# Reshaping a nanobody against 5-formyltetrahydrofolate cyclo-ligase

An isoleucine on a strand of the target offered its backbone for hydrogen bonding, and the starting nanobody's CDR3 loop took hold of it. The target was 5-formyltetrahydrofolate cyclo-ligase from Candidatus Gottesmanbacteria, possibly just one domain of it.

Target sequence: MTKNMIRRQMIARRKTISPSEKQRLDQAIHNNLLDRPEWRRAKTICIYVSLLQEVDTRSLISTSLQQQKSIIVPEKRHEETHITDVDLFIVPGIAFDPKGYRLGWGKGYYDRLLTGVKAIKIGLAYSFQIVPRLPHKKYDIPMDIVITEAGIVIPAEEPGSSQDKTWIPDQVRNDKKTT

Starting nanobody: EVQLVESGGGLVQPGGSLRLSCAASGRTSDINAMAWFRQAPGQEREFVAGIFISYGFTLYADSVRGRFTNSRDNSKNTLYLQMNSLRAEDTAVYYCAATTNPIPAINNPNKGFDYWGQGTLVTVSS

Co-folded model of the target and the binder:
């Protein structure tokens, strides 16, 4: 399946989520994220401002303020800017795979933003956005963690944590076929 | 360069209202974010409200949420802070801040803001 076919499929599926279902899914993702030690330890976060069909981050930004985190939002008109002094990146995507590779809109904003970044990168996605495998180039930057409403994907390179975890792709792929 | 001038501070009774203004001049088209901070005597400067210009997204500190409203008049390059239901703990010098930094830490007064006004005093007292 090509990147463009995956994009079209995911865009169409995101549009079918009802407002009440979206609220439930977003809340589950938020709960999973807020329980992470990577979130609790982070003092400075870089986080996207969610568009209508993305996993909601506007309430997460408010939570970050209550937790006294410094909040950086990437400014799209300065897409060539490299961000330093960030403890945690919260990253959007159209799709992710079990190795943490991300599919975006193809304009390269996050590819450039994350180049050379050593900080933890967490992707937020609905479970239907997890695909078995994404085409990627040698220099593409994978996420360290992907969080969905159905569970947490930690790329298989992590020692000892992937075999009995809520590794979502098989179960989520079956669920996606029935929706 | 950007210059910021605050106005609208004063003495008001508890439960009263004030409207602060922050007039921006100079290279205002380069501003990515603007925010209000406040500093009470003996305390550190704290975040009150901020706006990410390109997103039109406004963020409020919990202590003012529901009582204060941040708004911007693009034609006058002016940021307003409407303060309602004022309390004694709102007494502070209020500062307007702005940045042309493409990636500001919107709620951190010590990180990422290039330009600051002189401040305007708000006193809430009976």
């Amino acid at each position: 399946m090509t990147k463009n076919m995956i994009r079209r499929q995911m865009i169409a599926r995101r549009k079918t989520i009802s407002p009440s279902e979206k609220q439930r899914l977003d809340q589950a993702i938020h709960n999973n994220l807020l329980d992470r030690p990577e979130w609790r330890r982070a003092k400075t976060i870089c986080i996207y401002v969610s568009l209508l069909q993305e996993v909601d981050t506007r309430s997460l930004i408010s939570t970050s303020l209550q937790q006294q985190k410094s909040i950086i939002v990437p400014e799209k008109r300065h897409e060539e800017t490299h961000i330093t002094d960030v403890d945690l990146f919260i990253v959007p995507g159209i799709a992710f795979d079990p190795k943490g590779y991300r599919l975006g809109w193809g304009k390269g904003y996050y590819d450039r933003l994350l180049t050379g970044v050593k900080a933890i990168k967490i992707g937020l996605a609905y479970s239907f956005q997890i695909v078995p495998r994404l085409p990627h180039k040698k220099y593409d930057i994978p996420m360290d963690i992907v969080i969905t409403e159905a569970g947490i994907v930690i790329p298989a390179e992590e020692p000892g944590s992937s075999q009995d975890k809520t590794w979502i792709p098989d179960q989520v792929r079956n669920d996606k076929k029935t929706t | 360069e950007v210059q910021l001038v605050e106005s609208g501070g004063g003495l008001v009774q508890p439960g009263g209202s004030l409207r602060l203004s922050c007039a921006a001049s100079g290279r205002t088209s380069d501003i990515n974010a603007m925010a209000w901070f406040r500093q009470a005597p003996g305390q550190e400067r704290e975040f009150v409200a901020g706006i990410f210009i390109s997103y039109g997204f406004t963020l409020y500190a919990d202590s003012v949420r529901g009582r204060f409203t941040n708004s911007r008049d693009n034609s006058k390059n002016t940021l307003y802070l409407q303060m309602n239901s004022l309390r004694a703990e709102d007494t502070a010098v209020y500062y307007c801040a702005a940045t042309t930094n493409p990636i500001p830490a919107i709620n951190n007064p010590n990180k990422g803001f290039d330009y600051w006004g002189q401040g305007t005093l708000v006193t809430v007292s009976s």

Numbering runs sequentially along each chain, without an antibody scheme. That isoleucine was the target's I71, and beside it the binder's CDR2 lay against the target's V49, I61 and V73.

Every structure here, and the effect of every sequence change, was computed rather than measured. Each mutant was made from the incumbent, the best design so far, and compared with it.

## 1. I31M

The binder's I31, in CDR1, only grazed the target's R77. With methionine there, predicted binding was essentially unchanged, and the incumbent stayed. M31 hydrogen-bonded to R77 through its backbone, so the side chain probably mattered little.

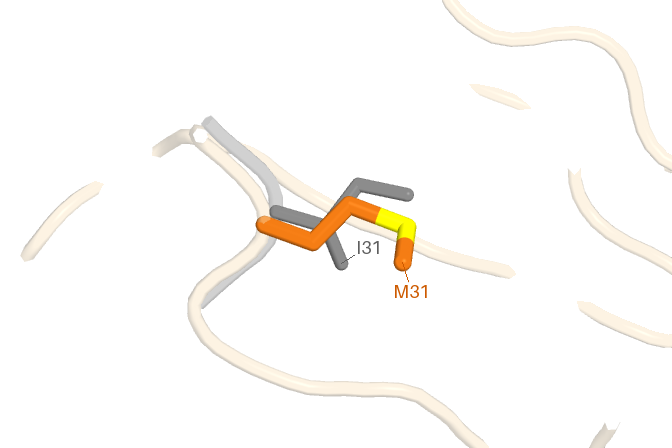
I31M is shown without target residues, in the colours used for all close-ups: old side chain gray, new one orange, and any target residues blue. Only one of the repeated predictions is pictured each time, with dashes for its possible hydrogen bonds; a bond that most other predictions lack is treated as absent in the text.

## 2. A105R

In CDR3, A105 brushed the target's S70, I71 and I72. Arginine increased predicted affinity greatly, and this mutant became the incumbent.

R105 lay against the target's I72 and hydrogen-bonded to its T84 backbone, a reach alanine lacks. The binder's P102 and P104 gained backbone-to-backbone bonds with the target's E75 and V73, while its N32 traded a bond to R77 for contact with E75. The long side chain may have seated the whole loop along the strand.

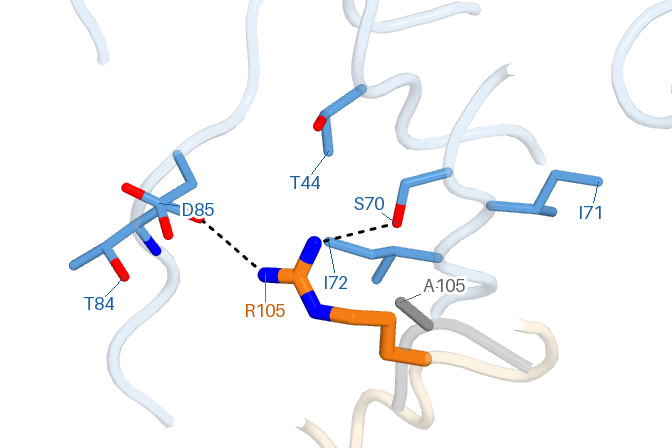
A105R is shown with target residues S70, I71, I72, T84 and D85.

## 3. K111S

K111, in CDR3, formed a salt bridge with the target's D85. Serine was predicted to be harmful and was dropped. It made no lasting target contact, and although the binder's N32 regained its bond to R77, the lost charge pair probably weighed more.

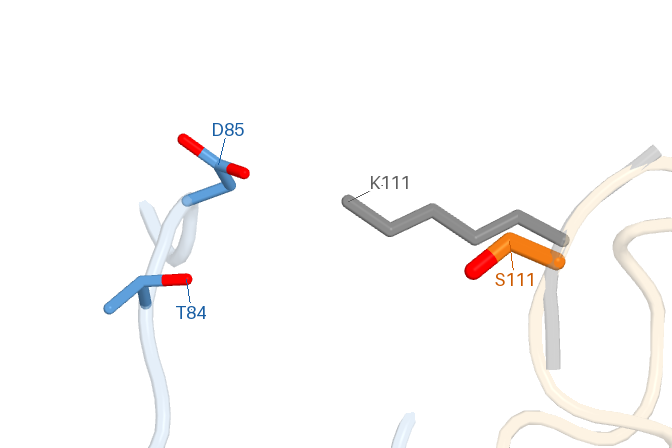
K111S is shown with target residues T84 and D85.

## 4. P104N

The backbone of P104, in CDR3, paired with that of the target's V73. Asparagine came out ahead in the prediction and was carried forward. It kept that pairing, rested against V73 and hydrogen-bonded to the target's E75. These additions apparently outweighed a lost bond between the binder's D62 and the target's Q66.

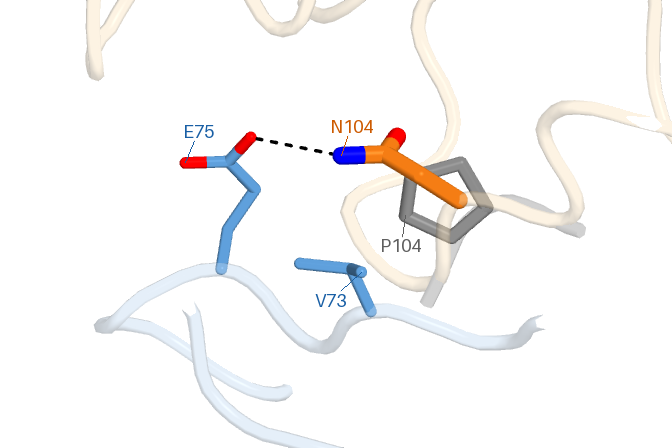
P104N is shown with target residues V73 and E75.

## 5. Y55V

Y55, in CDR2, touched the target's V49 and L51 and hydrogen-bonded to its P74 backbone. The calculation disfavored valine, so the incumbent stood. V55 retained only the V49 contact, though the binder's N104 gained a bond to the V73 backbone. A small branched side chain may have filled this space less well than a ring.

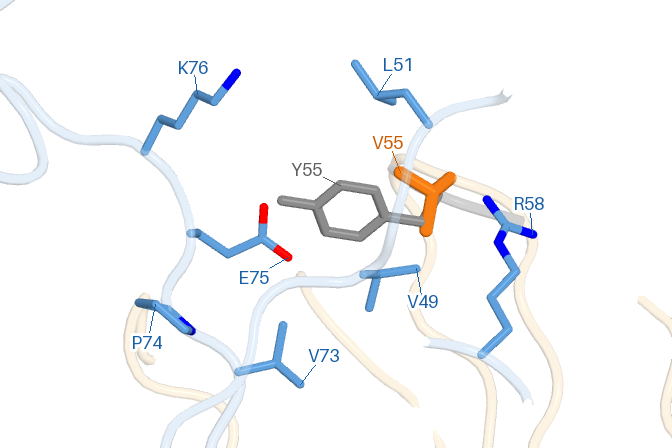
Y55V is shown with target residues V49, L51, R58, V73, P74, E75 and K76.

## 6. Y55H, I103F and N104I

Y55 still had those contacts. In CDR3, I103 touched the target's P74 and I83, while N104 engaged its V73 and E75. With all three substitutions, predicted binding was improved, giving a new incumbent.

F103 nestled among the target's I72, P74, E80, T81, H82, I83 and L113, suggesting a pocket suited to a large ring. I104 kept the V73 contacts but lost the E75 bond. H55, like valine, touched only V49, so either its ring helped or the other substitutions covered a cost. The binder's N32 also bonded to the target's H78, and its P102 reached E80. No substitution could be credited alone.

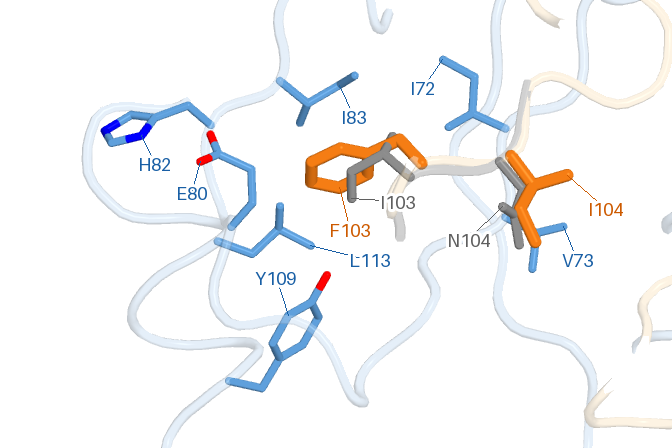
I103F and N104I are shown with target residues I72, V73, E80, H82, I83, Y109 and L113.

## 7. F57S

The ring of F57, in CDR2, lay against the target's V49, R58 and I61. Predicted affinity decreased with serine, which was set aside. S57 hydrogen-bonded to R58, and the binder's R65 to the target's S62, but the binder's L59 lost touch with S62 and L65. Polar bonds seemed a poor replacement for hydrophobic packing.

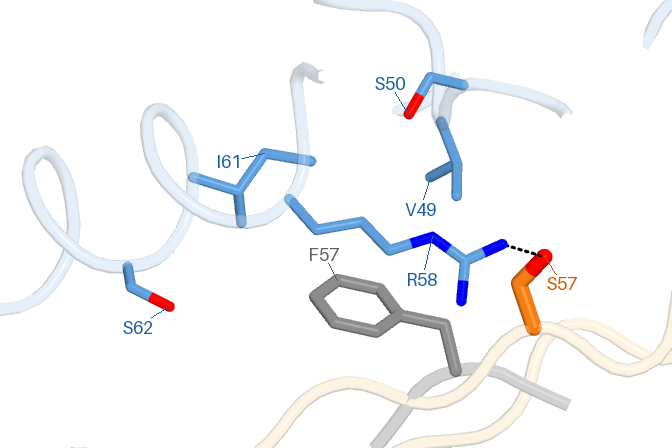
F57S is shown with target residues V49, S50, R58, I61 and S62.

## 8. G56N, F57S and N107T

In CDR2, G56 had no stable contact, and F57 sat as before. N107, in CDR3, touched the target's L65 and I71 and bonded to its K69 and I71 backbones. This mutant came out far behind in the prediction and was discarded.

N56 found no partner, and S57 merely skimmed the target's V49 and R58. T107 held I71 and touched S70 but lost L65 and K69. Despite new contacts with the target's R77 and R58, the binder's L59 and I104 also lost packing. F57S had been disfavored alone and likely contributed, but the other shares could not be separated.

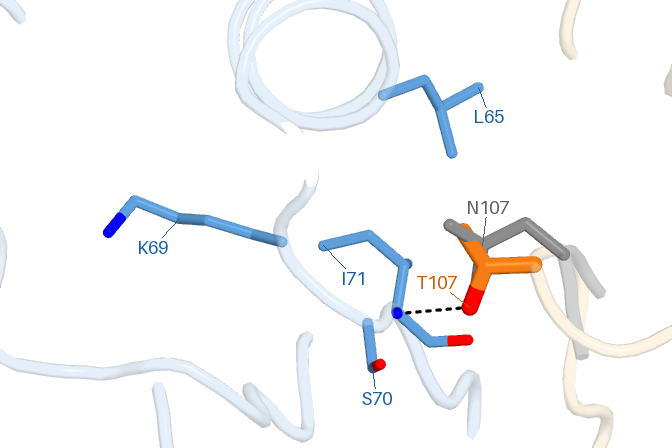
N107T is shown with target residues L65, K69, S70 and I71.

## 9. I106T

I106, in CDR3, leaned on the target's I71 and paired with its backbone. Threonine reduced predicted binding and was not kept. It preserved both interactions and even added a hydrogen bond to that backbone, so the contacts did not explain the result. Perhaps a more hydrophobic side chain suited I71.

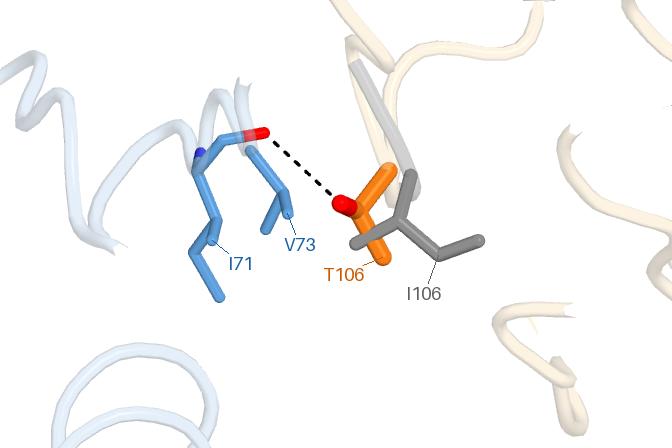
I106T is shown with target residues I71 and V73.

## 10. F52L, L59K and I106E

In CDR2, F52 touched the target's V49 and V73, and L59 its I61, S62 and L65, while CDR3's I106 sat on I71. The calculation strongly disfavored the combination, and the incumbent remained. The mutant could not be placed reliably on the target, leaving no contacts to read. Putting charges against hydrophobic surface while removing a ring was a plausible cause.

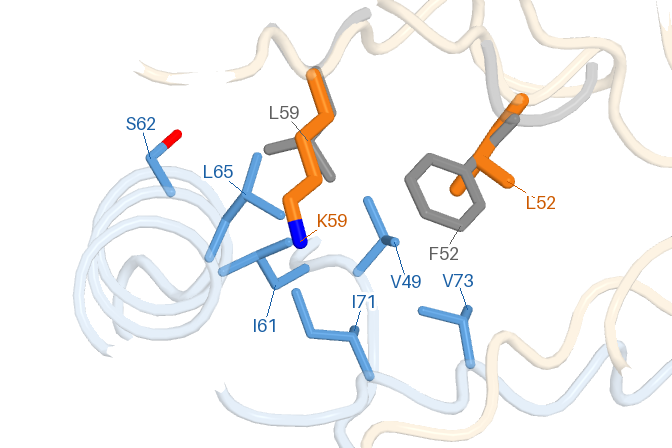
L59K and F52L are overlaid on the incumbent's pose with target residues V49, I61, S62, L65, I71 and V73.

## 11. L59V, F103V and N107D

The binder's L59 lay along the target's helix, F103 filled its pocket, and N107 bridged the target's L65, K69 and I71. Together, the substitutions were predicted to be harmful and were dropped.

V59 reached only L65, V103 only T81 and I83, and D107 lost the K69 bond and its packing against I71. The binder's N32, F47 and P102 lost contacts too. The smaller valines probably left gaps, though none of the three was tested alone.

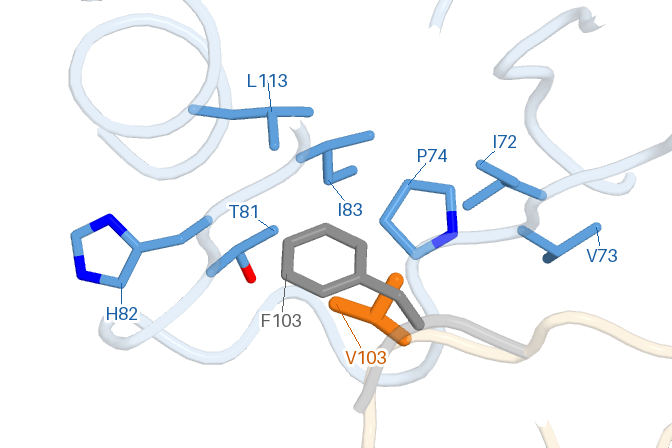
F103V is shown with target residues I72, V73, P74, T81, H82, I83 and L113.

## 12. R105L

By now the binder's R105 lay on the target's I72 and formed a salt bridge with its D85. Leucine came out behind in the prediction, so arginine stayed. L105 still touched I72 but could not pair with D85, suggesting that the position needed a charged or polar tip as well as bulk.

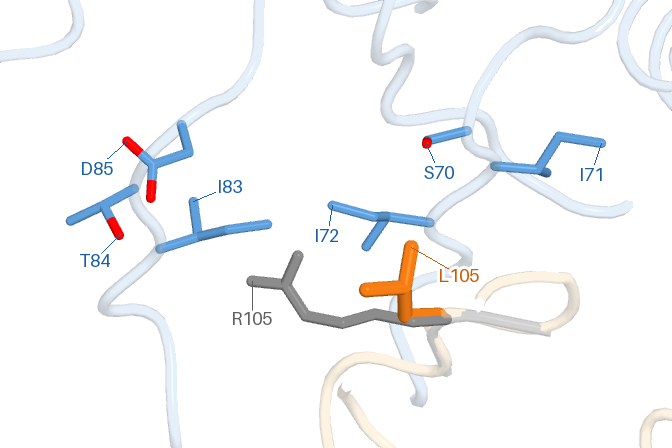
R105L is shown with target residues S70, I71, I72, I83, T84 and D85.

## 13. I104E

The binder's I104 met the target's V73 through both backbone and side chain. With glutamate, predicted affinity decreased, and the incumbent held. E104 kept those contacts but brought negative charge near the target's E75. Repulsion was the likely cost, even though the binder's K111 regained its salt bridge with D85.

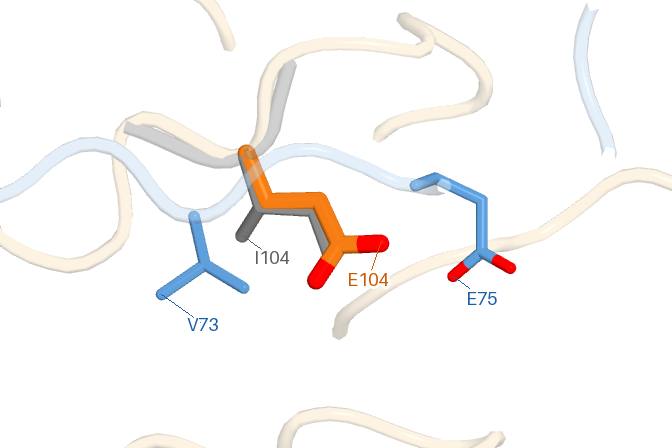
I104E is shown with target residues V73 and E75.

## 14. N32M

N32, in CDR1, touched the target's E75 and hydrogen-bonded to its H78. Methionine was predicted to be harmless but brought no clear gain, so it was not adopted. It kept only the E75 contact, suggesting that the H78 bond was dispensable.

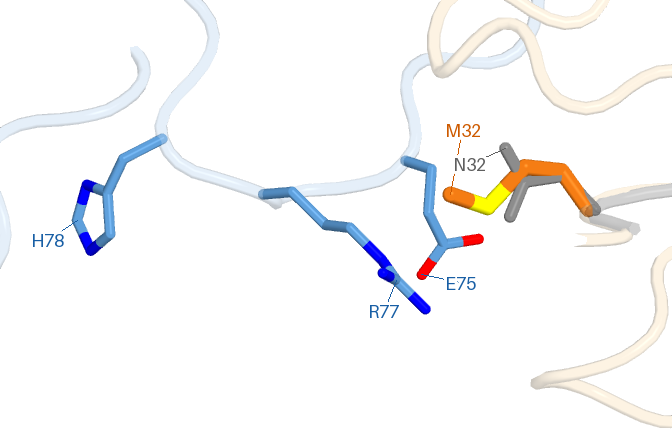
N32M is shown with target residues E75, R77 and H78.

## 15. S54D

S54, in CDR2, hydrogen-bonded to the target's E75. Aspartate left predicted binding about the same, and serine stayed. D54 sat near the like-charged E75 but formed a salt bridge with the target's R77, and the two effects may have cancelled.

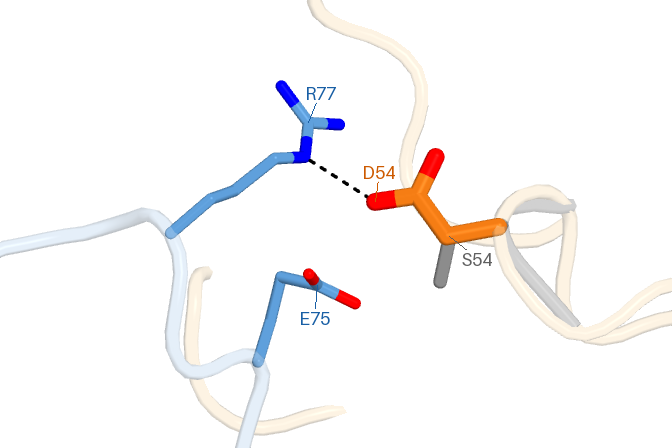
S54D is shown with target residues E75 and R77.

## What this target wanted

The best design was the sixth mutant, carrying Y55H, I103F, P104I and A105R relative to the start. It came out far ahead of the starting nanobody in the prediction, with a confidently modelled interface.

Final nanobody: EVQLVESGGGLVQPGGSLRLSCAASGRTSDINAMAWFRQAPGQEREFVAGIFISHGFTLYADSVRGRFTNSRDNSKNTLYLQMNSLRAEDTAVYYCAATTNPFIRINNPNKGFDYWGQGTLVTVSS

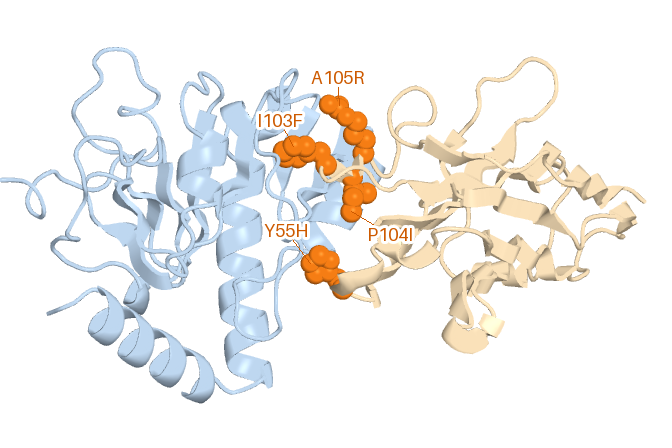
The final complex is shown with the target pale blue, the binder pale orange and the side chains that differ from the start as orange spheres.

The predictions favored a CDR3 whose backbone paired with the target's I71, V73 and E75. Along that loop, they favored arginine at 105, spanning the target's I72 and D85, isoleucine at 106, and an uncharged residue at 104. Phenylalanine at 103 and asparagine at 107 fitted well, though they were tested only in combinations. Lysine at 111 was preferred to serine.

In CDR2, the calculations favored large hydrophobic side chains over the target's V49, I61, L65 and V73, most clearly F57, with weaker evidence for F52, L59 and a ring at 55. Binder positions 31, 32 and 54 tolerated the changes tried. The predictions argued against shrinking well-packed side chains, trading hydrophobic contact for a hydrogen bond, giving up the pairing with the target's D85, and placing an acid near its E75 without a positive partner.